Mutations in a minibinder against a Bacteroidota secretion system C-terminal sorting domain-containing protein

The target is a secretion system C-terminal sorting domain-containing protein from Bacteroidota.

Target sequence, possibly a single domain: MDKHLTVYPISTGDQLNVFATEELSCIRVMDMGGNVLTTTDNLHGKHDTMDIGSLPSATYIVEVTFQDKRTCRSVFVKM

Starting binder sequence: SLNLTDEELIAYFFKLLYKLVKGEISEKEEEKLEILAKRLQKKIKTNPKVARKTKRYNDRIAKEGAEEALKKIVEEN

Modelled complex:
Amino acid sequence: MDKHLTVYPISTGDQLNVFATEELSCIRVMDMGGNVLTTTDNLHGKHDTMDIGSLPSATYIVEVTFQDKRTCRSVFVKM
Amino acid sequence: SLNLTDEELIAYFFKLLYKLVKGEISEKEEEKLEILAKRLQKKIKTNPKVARKTKRYNDRIAKEGAEEALKKIVEEN
């Protein structure tokens, strides 16, 4: 049975918390033009926290790679 | 589907996140979590009280770790 893959980014202030339905391997934060701004690799578990304090207020894309190498994208707003 | 107040929306969203982190979330609860996440994202953009409360919880998760912070958040609600 196919698993539902989704990600729930929570961004307020300088922190981005990412929750996912499957085990995480990598998180990439990108601008709307697709430029990768920060990457966190070698993750384990279904949650991670990233420092986004250097990013200006805007809408960003978060791309998650799971341990099984499938990916999922979502958007978040840094206020 | 649900007629939730802003307080109830925040509380239920974080309760389901706690279940997700503990590996105790059902498929139906994951469906609800997706709906609540979308509603919360809209409310954060338009309602400063919702944004501030969500920020407090988000900051606690970042500082204390997800399981410990979410446990306390759920117990407070």
């Amino acid at each position: 049975m196919d698993k539902h893959l989704t990600v729930y980014p929570i961004s307020t202030g300088d922190q981005l918390n990412v929750f996912a339905t499957e085990e995480l391997s990598c998180i990439r934060v990108m601008d709307m033009g697709g430029n990768v701004l920060t990457t966190t690799d070698n993750l384990h578990g279904k949650h991670d926290t990233m420092d986004i304090g250097s990013l200006p207020s805007a809408t960003y894309i978060v791309e998650v790679t799971f341990q099984d190498k499938r990916t999922c994208r979502s958007v978040f707003v840094k206020m | 589907s649900l007629n939730l107040t802003d307080e109830e929306l925040i509380a239920y969203f974080f309760k389901l996140l706690y279940k997700l982190v503990k590996g105790e979330i059902s498929e139906k609860e994951e469906e609800k979590l997706e709906i609540l996440a979308k509603r919360l994202q809209k409310k954060i953009k338009t309602n400063p009280k919702v944004a501030r409360k969500t920020k407090r919880y988000n900051d606690r998760i970042a500082k204390e770790g997800a399981e410990e912070a979410l446990k306390k958040i759920v117990e407070e609600n």

All structures here are predicted, and each binding outcome is computed from the modelled interface rather than measured.

Trial 1. The starting design, the first incumbent, receives Glu34 to Gln in helix 2 and Ala66 to Asp in helix 4. Glu34 grazes target Tyr8, while Ala66 rests against target Phe19 and His47. Predicted affinity decreases, and neither mutation is kept. The variant has no reliable placement on the target. A carboxylate may be costly to bury against those rings, although its effect cannot be separated from that of Gln34.

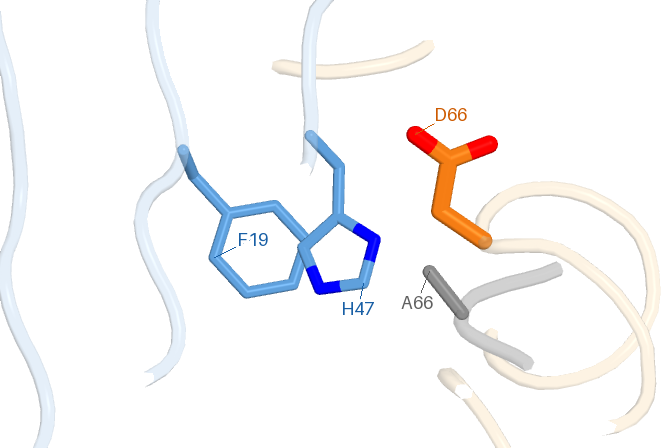
Ala66 to Asp beside target Phe19 and His47, with the old side chain in gray, the new one in orange and target residues in blue. Only one of the repeated predictions is pictured each time, with dashes for its possible hydrogen bonds; the description keeps to bonds found in a majority of the models.

Trial 2. Phe13 to Leu in helix 1 is paired with Glu30 to Lys in helix 2. Phe13 lies against target Ile10, and Glu30 only brushes target Tyr8 and Thr21. Predicted binding is stronger, and this variant becomes the incumbent. Leu13 scarcely reaches Ile10, but Lys30 contacts Thr21 and hydrogen-bonds to Tyr8 through its own backbone. Binder Leu20 and Lys45 gain contacts with target Phe19 and Val77, respectively, while binder Ala62 loses target Gln15. The helices may settle more closely, but neither mutation can be credited alone.

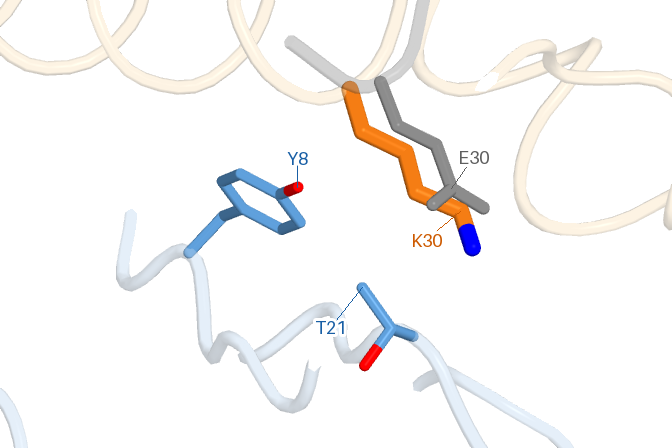
Glu30 to Lys, with target Tyr8 and Thr21.

Trial 3. Leu20 to Phe alters a helix 1 residue nestled among target Tyr8, Phe19, Ala20 and Thr21. Predicted affinity falls sharply, so Leu20 stays. No dependable complex emerges. Leucine probably fills this space well already, leaving too little room for a rigid aromatic ring.

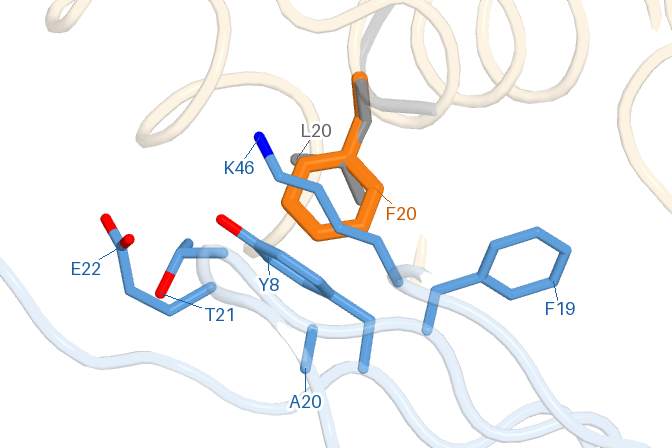
Leu20 to Phe, overlaid on the incumbent's pose, with target Tyr8, Phe19, Ala20 and Thr21.

Trial 4. Leu33 to Phe in helix 2 accompanies Ala66 to Met in helix 4. In the incumbent, Leu33 meets target Tyr8 and Ala66 meets target His47. The pair gives much weaker predicted binding and is dropped. Its position is too uncertain to assign contacts. Both mutations add bulk against target rings, so crowding at either site is plausible.

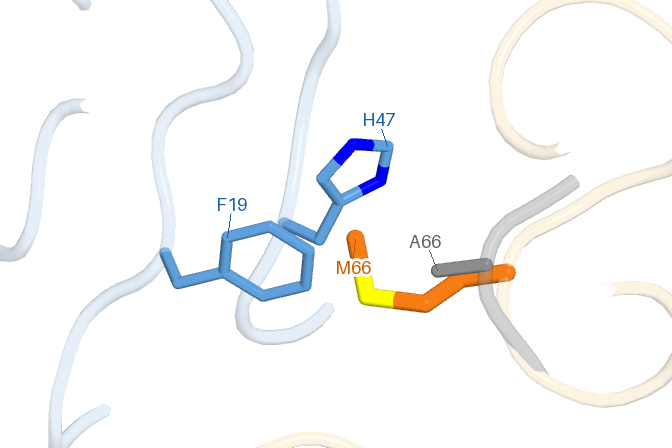
Ala66 to Met, overlaid on the incumbent's pose, with target Phe19 and His47.

Trial 5. The mutations are Asp59 to Asn in helix 3 and Leu70 to Asp in helix 4. Asp59 hydrogen-bonds to target Gln15, and Leu70 leans on target Phe19. Predicted affinity decreases greatly, leaving the incumbent in place. The variant finds no well-defined binding mode. Replacing leucine with a charged group could disturb both the nonpolar contact and the binder's own helix packing, though Asn59 may also contribute.

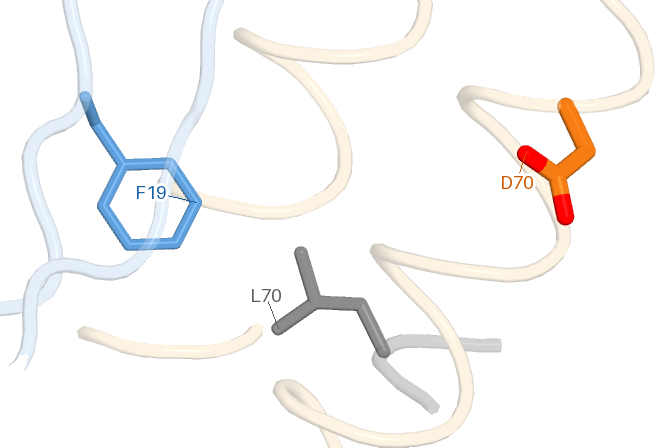
Leu70 to Asp, with target Phe19.

Trial 6. Lys30 to Val in helix 2 is combined with Ile61 to Phe in helix 3. Lys30 touches target Thr21 and uses its backbone to bond to target Tyr8, while Ile61 contacts target His47. Predicted binding is weaker, and both are discarded. Val30 only skims target His4, Tyr8 and Thr21, whereas Phe61 spans target Asn17, Phe19 and His47. Binder Ala37 gains target Tyr8, binder Ile44 gains target Thr12, and binder Ala62 loses target Thr49. The added contacts may fail to repay the loss at position 30, or the ring may shift the helices unfavorably.

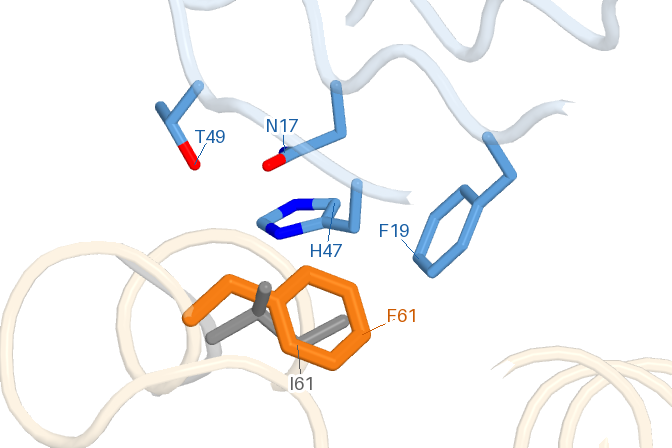
Ile61 to Phe, with target Asn17, Phe19, His47 and Thr49.

Trial 7. Glu34 to Trp replaces a helix 2 side chain that, in the incumbent, lies along target Tyr8. Predicted affinity falls, and Glu34 is retained. The model cannot place this variant with confidence. Although tryptophan can stack with tyrosine, the indole may be too large for the available space.

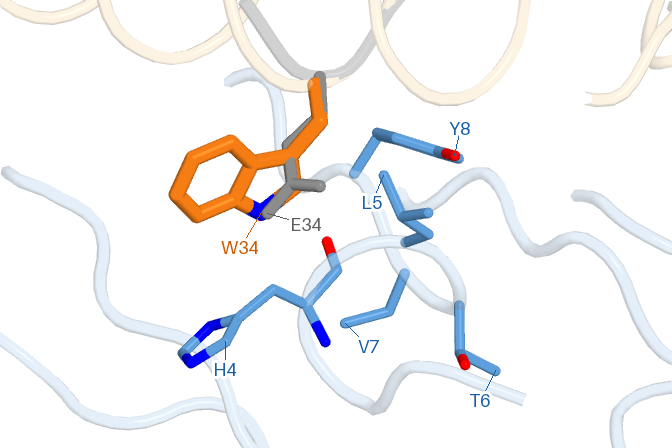
Glu34 to Trp, with target residues His4 through Tyr8.

Trial 8. Gln41 to Leu changes a helix 2 residue in light contact with target Pro9, Ile10, Ser11 and Val77. A large decrease in predicted affinity follows, and the incumbent stands. No trustworthy contacts can be assigned to Leu41. The faint original contacts do not explain so large an effect, but an amide may satisfy polar groups along this target strand that leucine cannot.

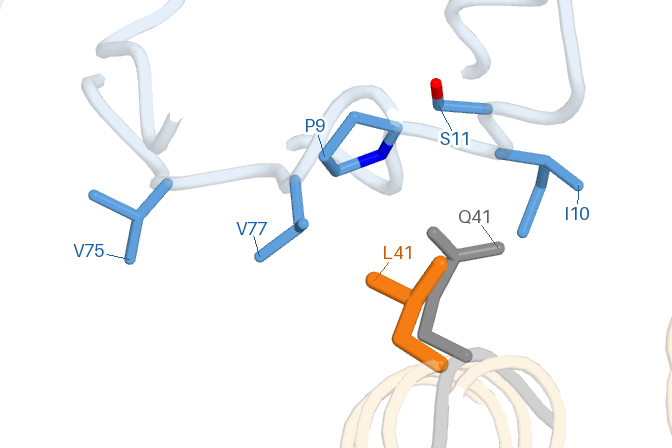
Gln41 to Leu, with target Pro9, Ile10, Ser11, Val75 and Val77.

Trial 9. Leu33 to Ile reshapes the helix 2 side chain resting on target Tyr8 without changing its size. The variant has weaker predicted binding and is set aside. Its bound orientation is unresolved. Isoleucine branches nearer the backbone and favors helices less, so hydrophobicity alone appears insufficient here.

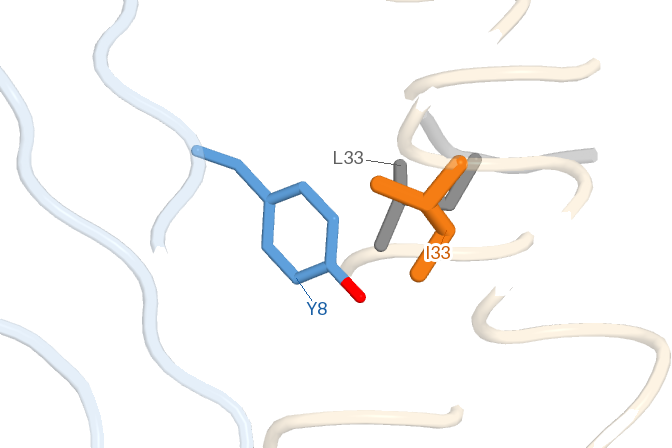
Leu33 to Ile, with target Tyr8.

Trial 10. Val21 to Tyr affects a helix 1 residue that abuts target Phe19. Predicted affinity decreases, so valine remains. The prediction offers no convincing arrangement of the two chains. A compact side chain probably fits beside Phe19 more easily than a long ring bearing a hydroxyl.

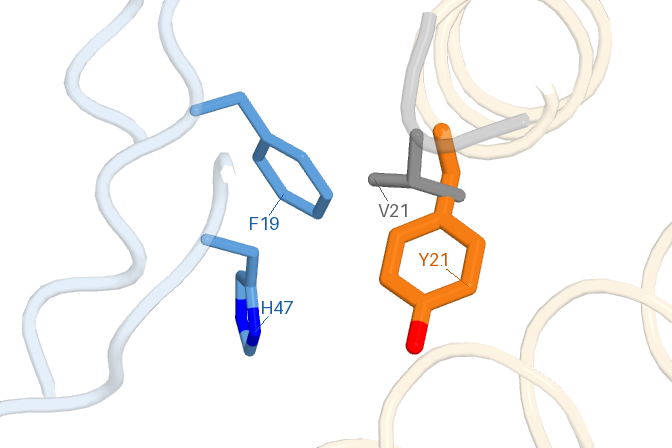
Val21 to Tyr, with target Phe19 and His47.

Trial 11. Asn58 to Asp alters a helix 3 residue that hydrogen-bonds to target Thr12, Asn17 and the backbone of Ile10. Predicted binding is far weaker, and the mutation is rejected. The new contacts cannot be established. Aspartate has nearly the shape of asparagine, suggesting that the site tolerates a partly buried negative charge poorly.

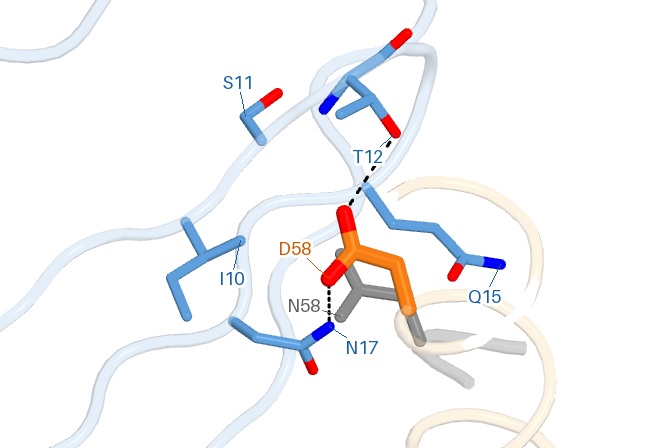
Asn58 to Asp, with target Ile10, Ser11, Thr12, Gln15 and Asn17.

Trial 12. Ala62 to Tyr enlarges a helix 3 residue that sits against target Thr49. Predicted affinity falls, and the incumbent is unchanged. The variant lacks a reliable docking geometry. The helix may pass too close to the target strand here to accommodate a phenol ring.

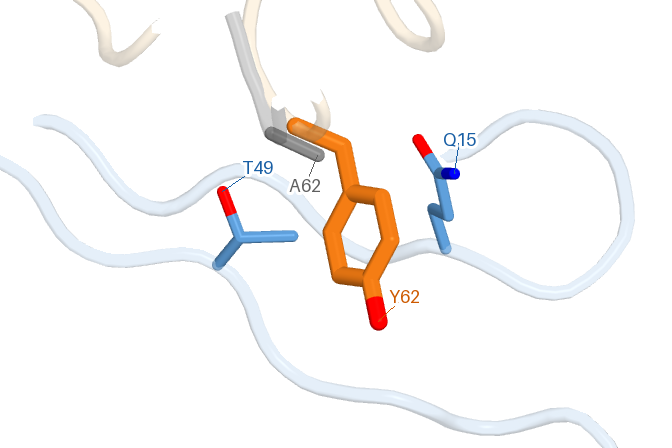
Ala62 to Tyr, with target Gln15 and Thr49.

Trial 13. Lys55 to Leu removes a charge from helix 3, where the lysine only just reaches target Thr12. Predicted binding weakens, and Lys55 is kept. The modelled complex is uncertain, and the marginal original contact offers little explanation. A largely exposed position may simply suit a flexible, charged residue.

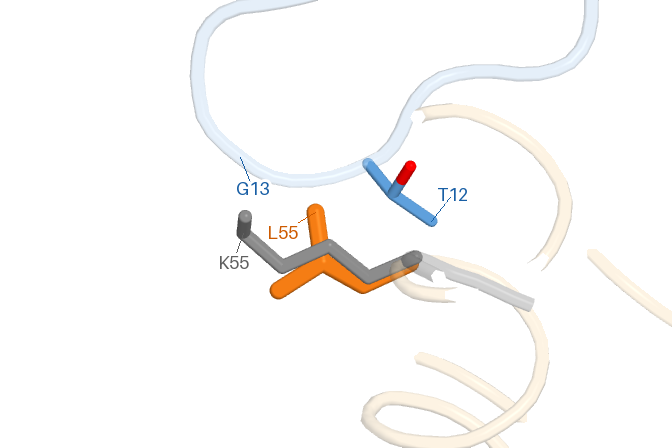
Lys55 to Leu, with target Thr12 and Gly13.

Trial 14. Lys38 to Leu in helix 2 comes with Asp59 to Glu in helix 3. Lys38 has no consistent target partner, while Asp59 hydrogen-bonds to target Gln15. Predicted affinity is essentially unchanged, so the incumbent is retained. Leu38 also makes no lasting contact, and Glu59 merely brushes Gln15. That hydrogen bond seems to matter little, unless the two mutations offset each other.

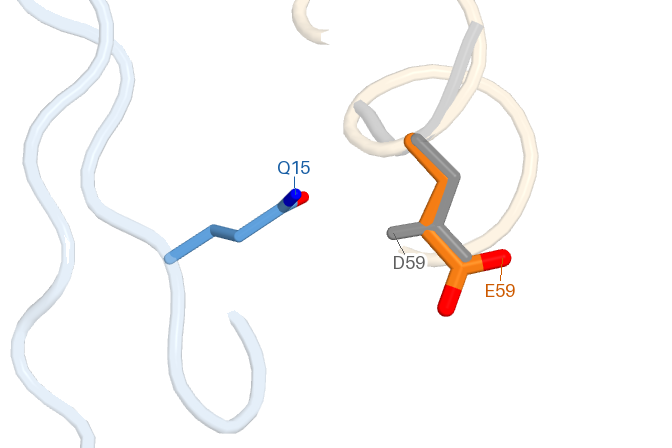
Asp59 to Glu, with target Gln15.

Trial 15. Asn58 to Phe puts an aromatic ring in place of the helix 3 amide bonded to target Thr12, Asn17 and the Ile10 backbone. Predicted affinity rises greatly, making this variant the incumbent. Phe58 lies across target Ile10, Thr12, Asn17 and Phe19, while binder Lys45 and Leu70 lose their contacts with target Val77 and Phe19, respectively. Burying this partly nonpolar surface probably outweighs the lost hydrogen bonds. Together with trial 11, this suggests a site that accepts a neutral amide, prefers a hydrophobic ring and resists negative charge.

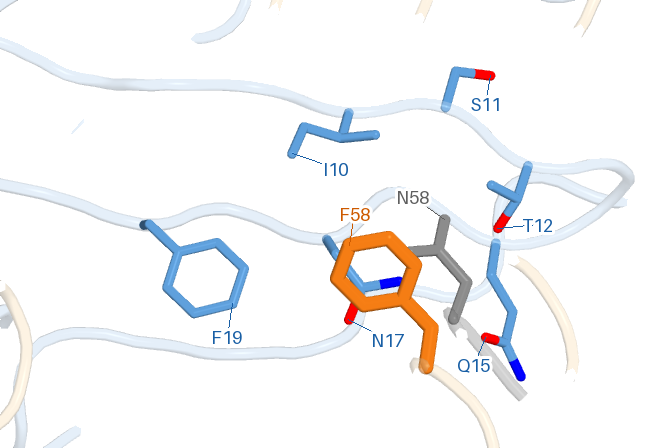
Asn58 to Phe, with target Ile10, Ser11, Thr12, Gln15, Asn17 and Phe19.

Trial 16. Leu20 to Phe is now made in the binder carrying Phe58, where Leu20 still contacts target Tyr8, Phe19, Ala20 and Thr21. Predicted binding is weaker, and leucine is retained. The binder adopts a different pose, with Phe20 against target Met32, Ile61 and Arg73 and its backbone hydrogen-bonded to that arginine. As in trial 3, the ring seems ill suited to the original site, and the alternative surface apparently does not compensate.

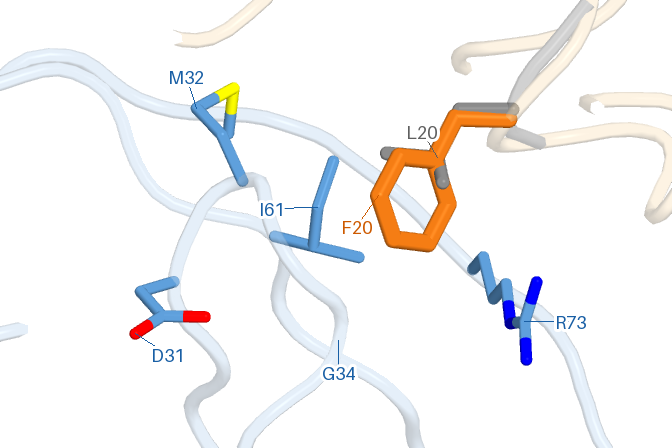
Leu20 to Phe, with the incumbent overlaid on the variant's pose, near target Met32, Ile61 and Arg73.

Trial 17. Leu20 to Phe in helix 1 is joined by Lys55 to His in helix 3. Leu20 occupies the same patch around target Tyr8 and Phe19, and Lys55 now has no persistent target contact. Predicted affinity falls steeply, and neither is carried forward. The pose again changes: Phe20 makes the contacts seen in trial 16, and His55 touches target Met79. Comparison with that trial suggests that replacing Lys55 adds a penalty, which the contacts do not explain.

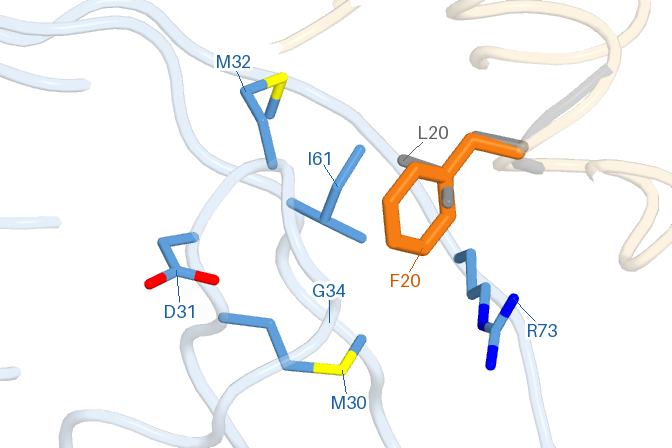
Leu20 to Phe, with the incumbent overlaid on the double mutant's pose, near target Met30, Met32, Ile61 and Arg73.

Trial 18. Leu17 to Ser in helix 1 is paired with Glu27 to Arg in helix 2. Leu17 rests on target Phe19, and Glu27 grazes target His4. Predicted affinity decreases, and the incumbent stays. Ser17 still meets Phe19, but Arg27 has no stable partner. Binder Leu13 and Leu70 gain contacts with target Ile10 and Phe19, respectively, while binder Phe58 loses target Thr12. Small, polar serine probably covers Phe19 less well, although the two mutations are not tested separately.

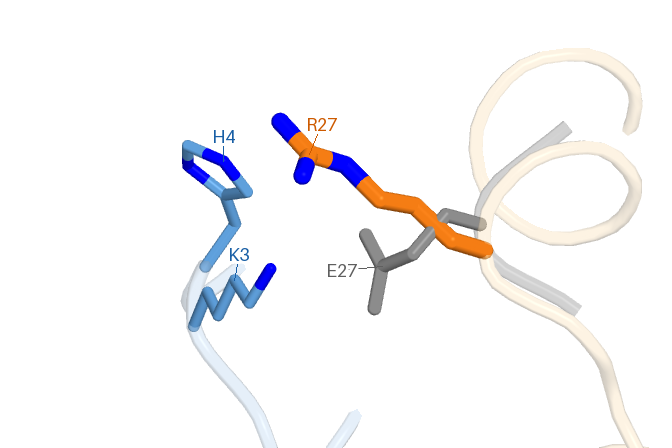
Glu27 to Arg, with target Lys3 and His4.

The best design overall comes from trial 15 and carries Phe13 to Leu, Glu30 to Lys and Asn58 to Phe. Its predicted binding is much stronger than that of the starting design, and its interface is modelled with confidence.

Final binder sequence: SLNLTDEELIAYLFKLLYKLVKGEISEKEKEKLEILAKRLQKKIKTNPKVARKTKRYFDRIAKEGAEEALKKIVEEN

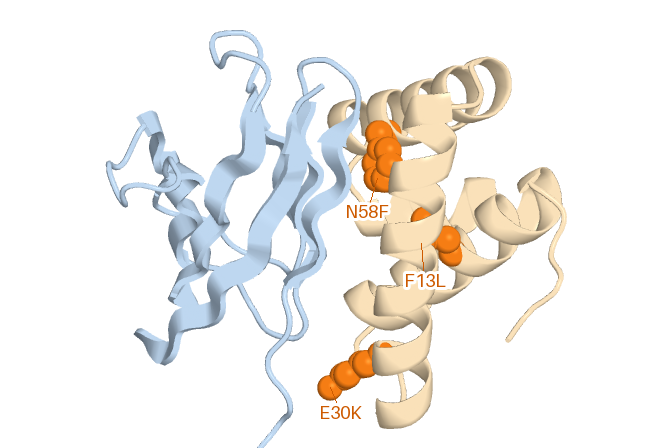
The whole final complex, with the target in pale blue, the binder in pale orange and side chains that differ from the start as orange spheres.

The predictions favor a binder that covers the target strands around Tyr8 and Phe19 with closely fitted, mostly nonpolar side chains. The clearest gain comes from phenylalanine at binder position 58, spanning target Ile10, Thr12, Asn17 and Phe19. Aliphatic residues suit the neighboring sites, with binder Leu17, Leu20 and Val21 around target Phe19 and binder Leu33 on target Tyr8. Binder Ile61 and the small Ala66 meet target His47, though both are varied only in paired mutations.

Around this center, the predictions favor polar binder residues: Glu34 beside target Tyr8, and Gln41, which hydrogen-bonds to the target Ser11 backbone in the final model. Binder Lys30, favored together with Leu13, engages target Tyr8 and Thr21, and binder Lys45 reaches target Met79. On the binder, the predictions argue against aromatic bulk at positions 20, 21, 34 and 62, isoleucine at 33, leucine at 41 or 55, and negative charge at 58. Less directly, they also disfavor aspartate at 66 and 70.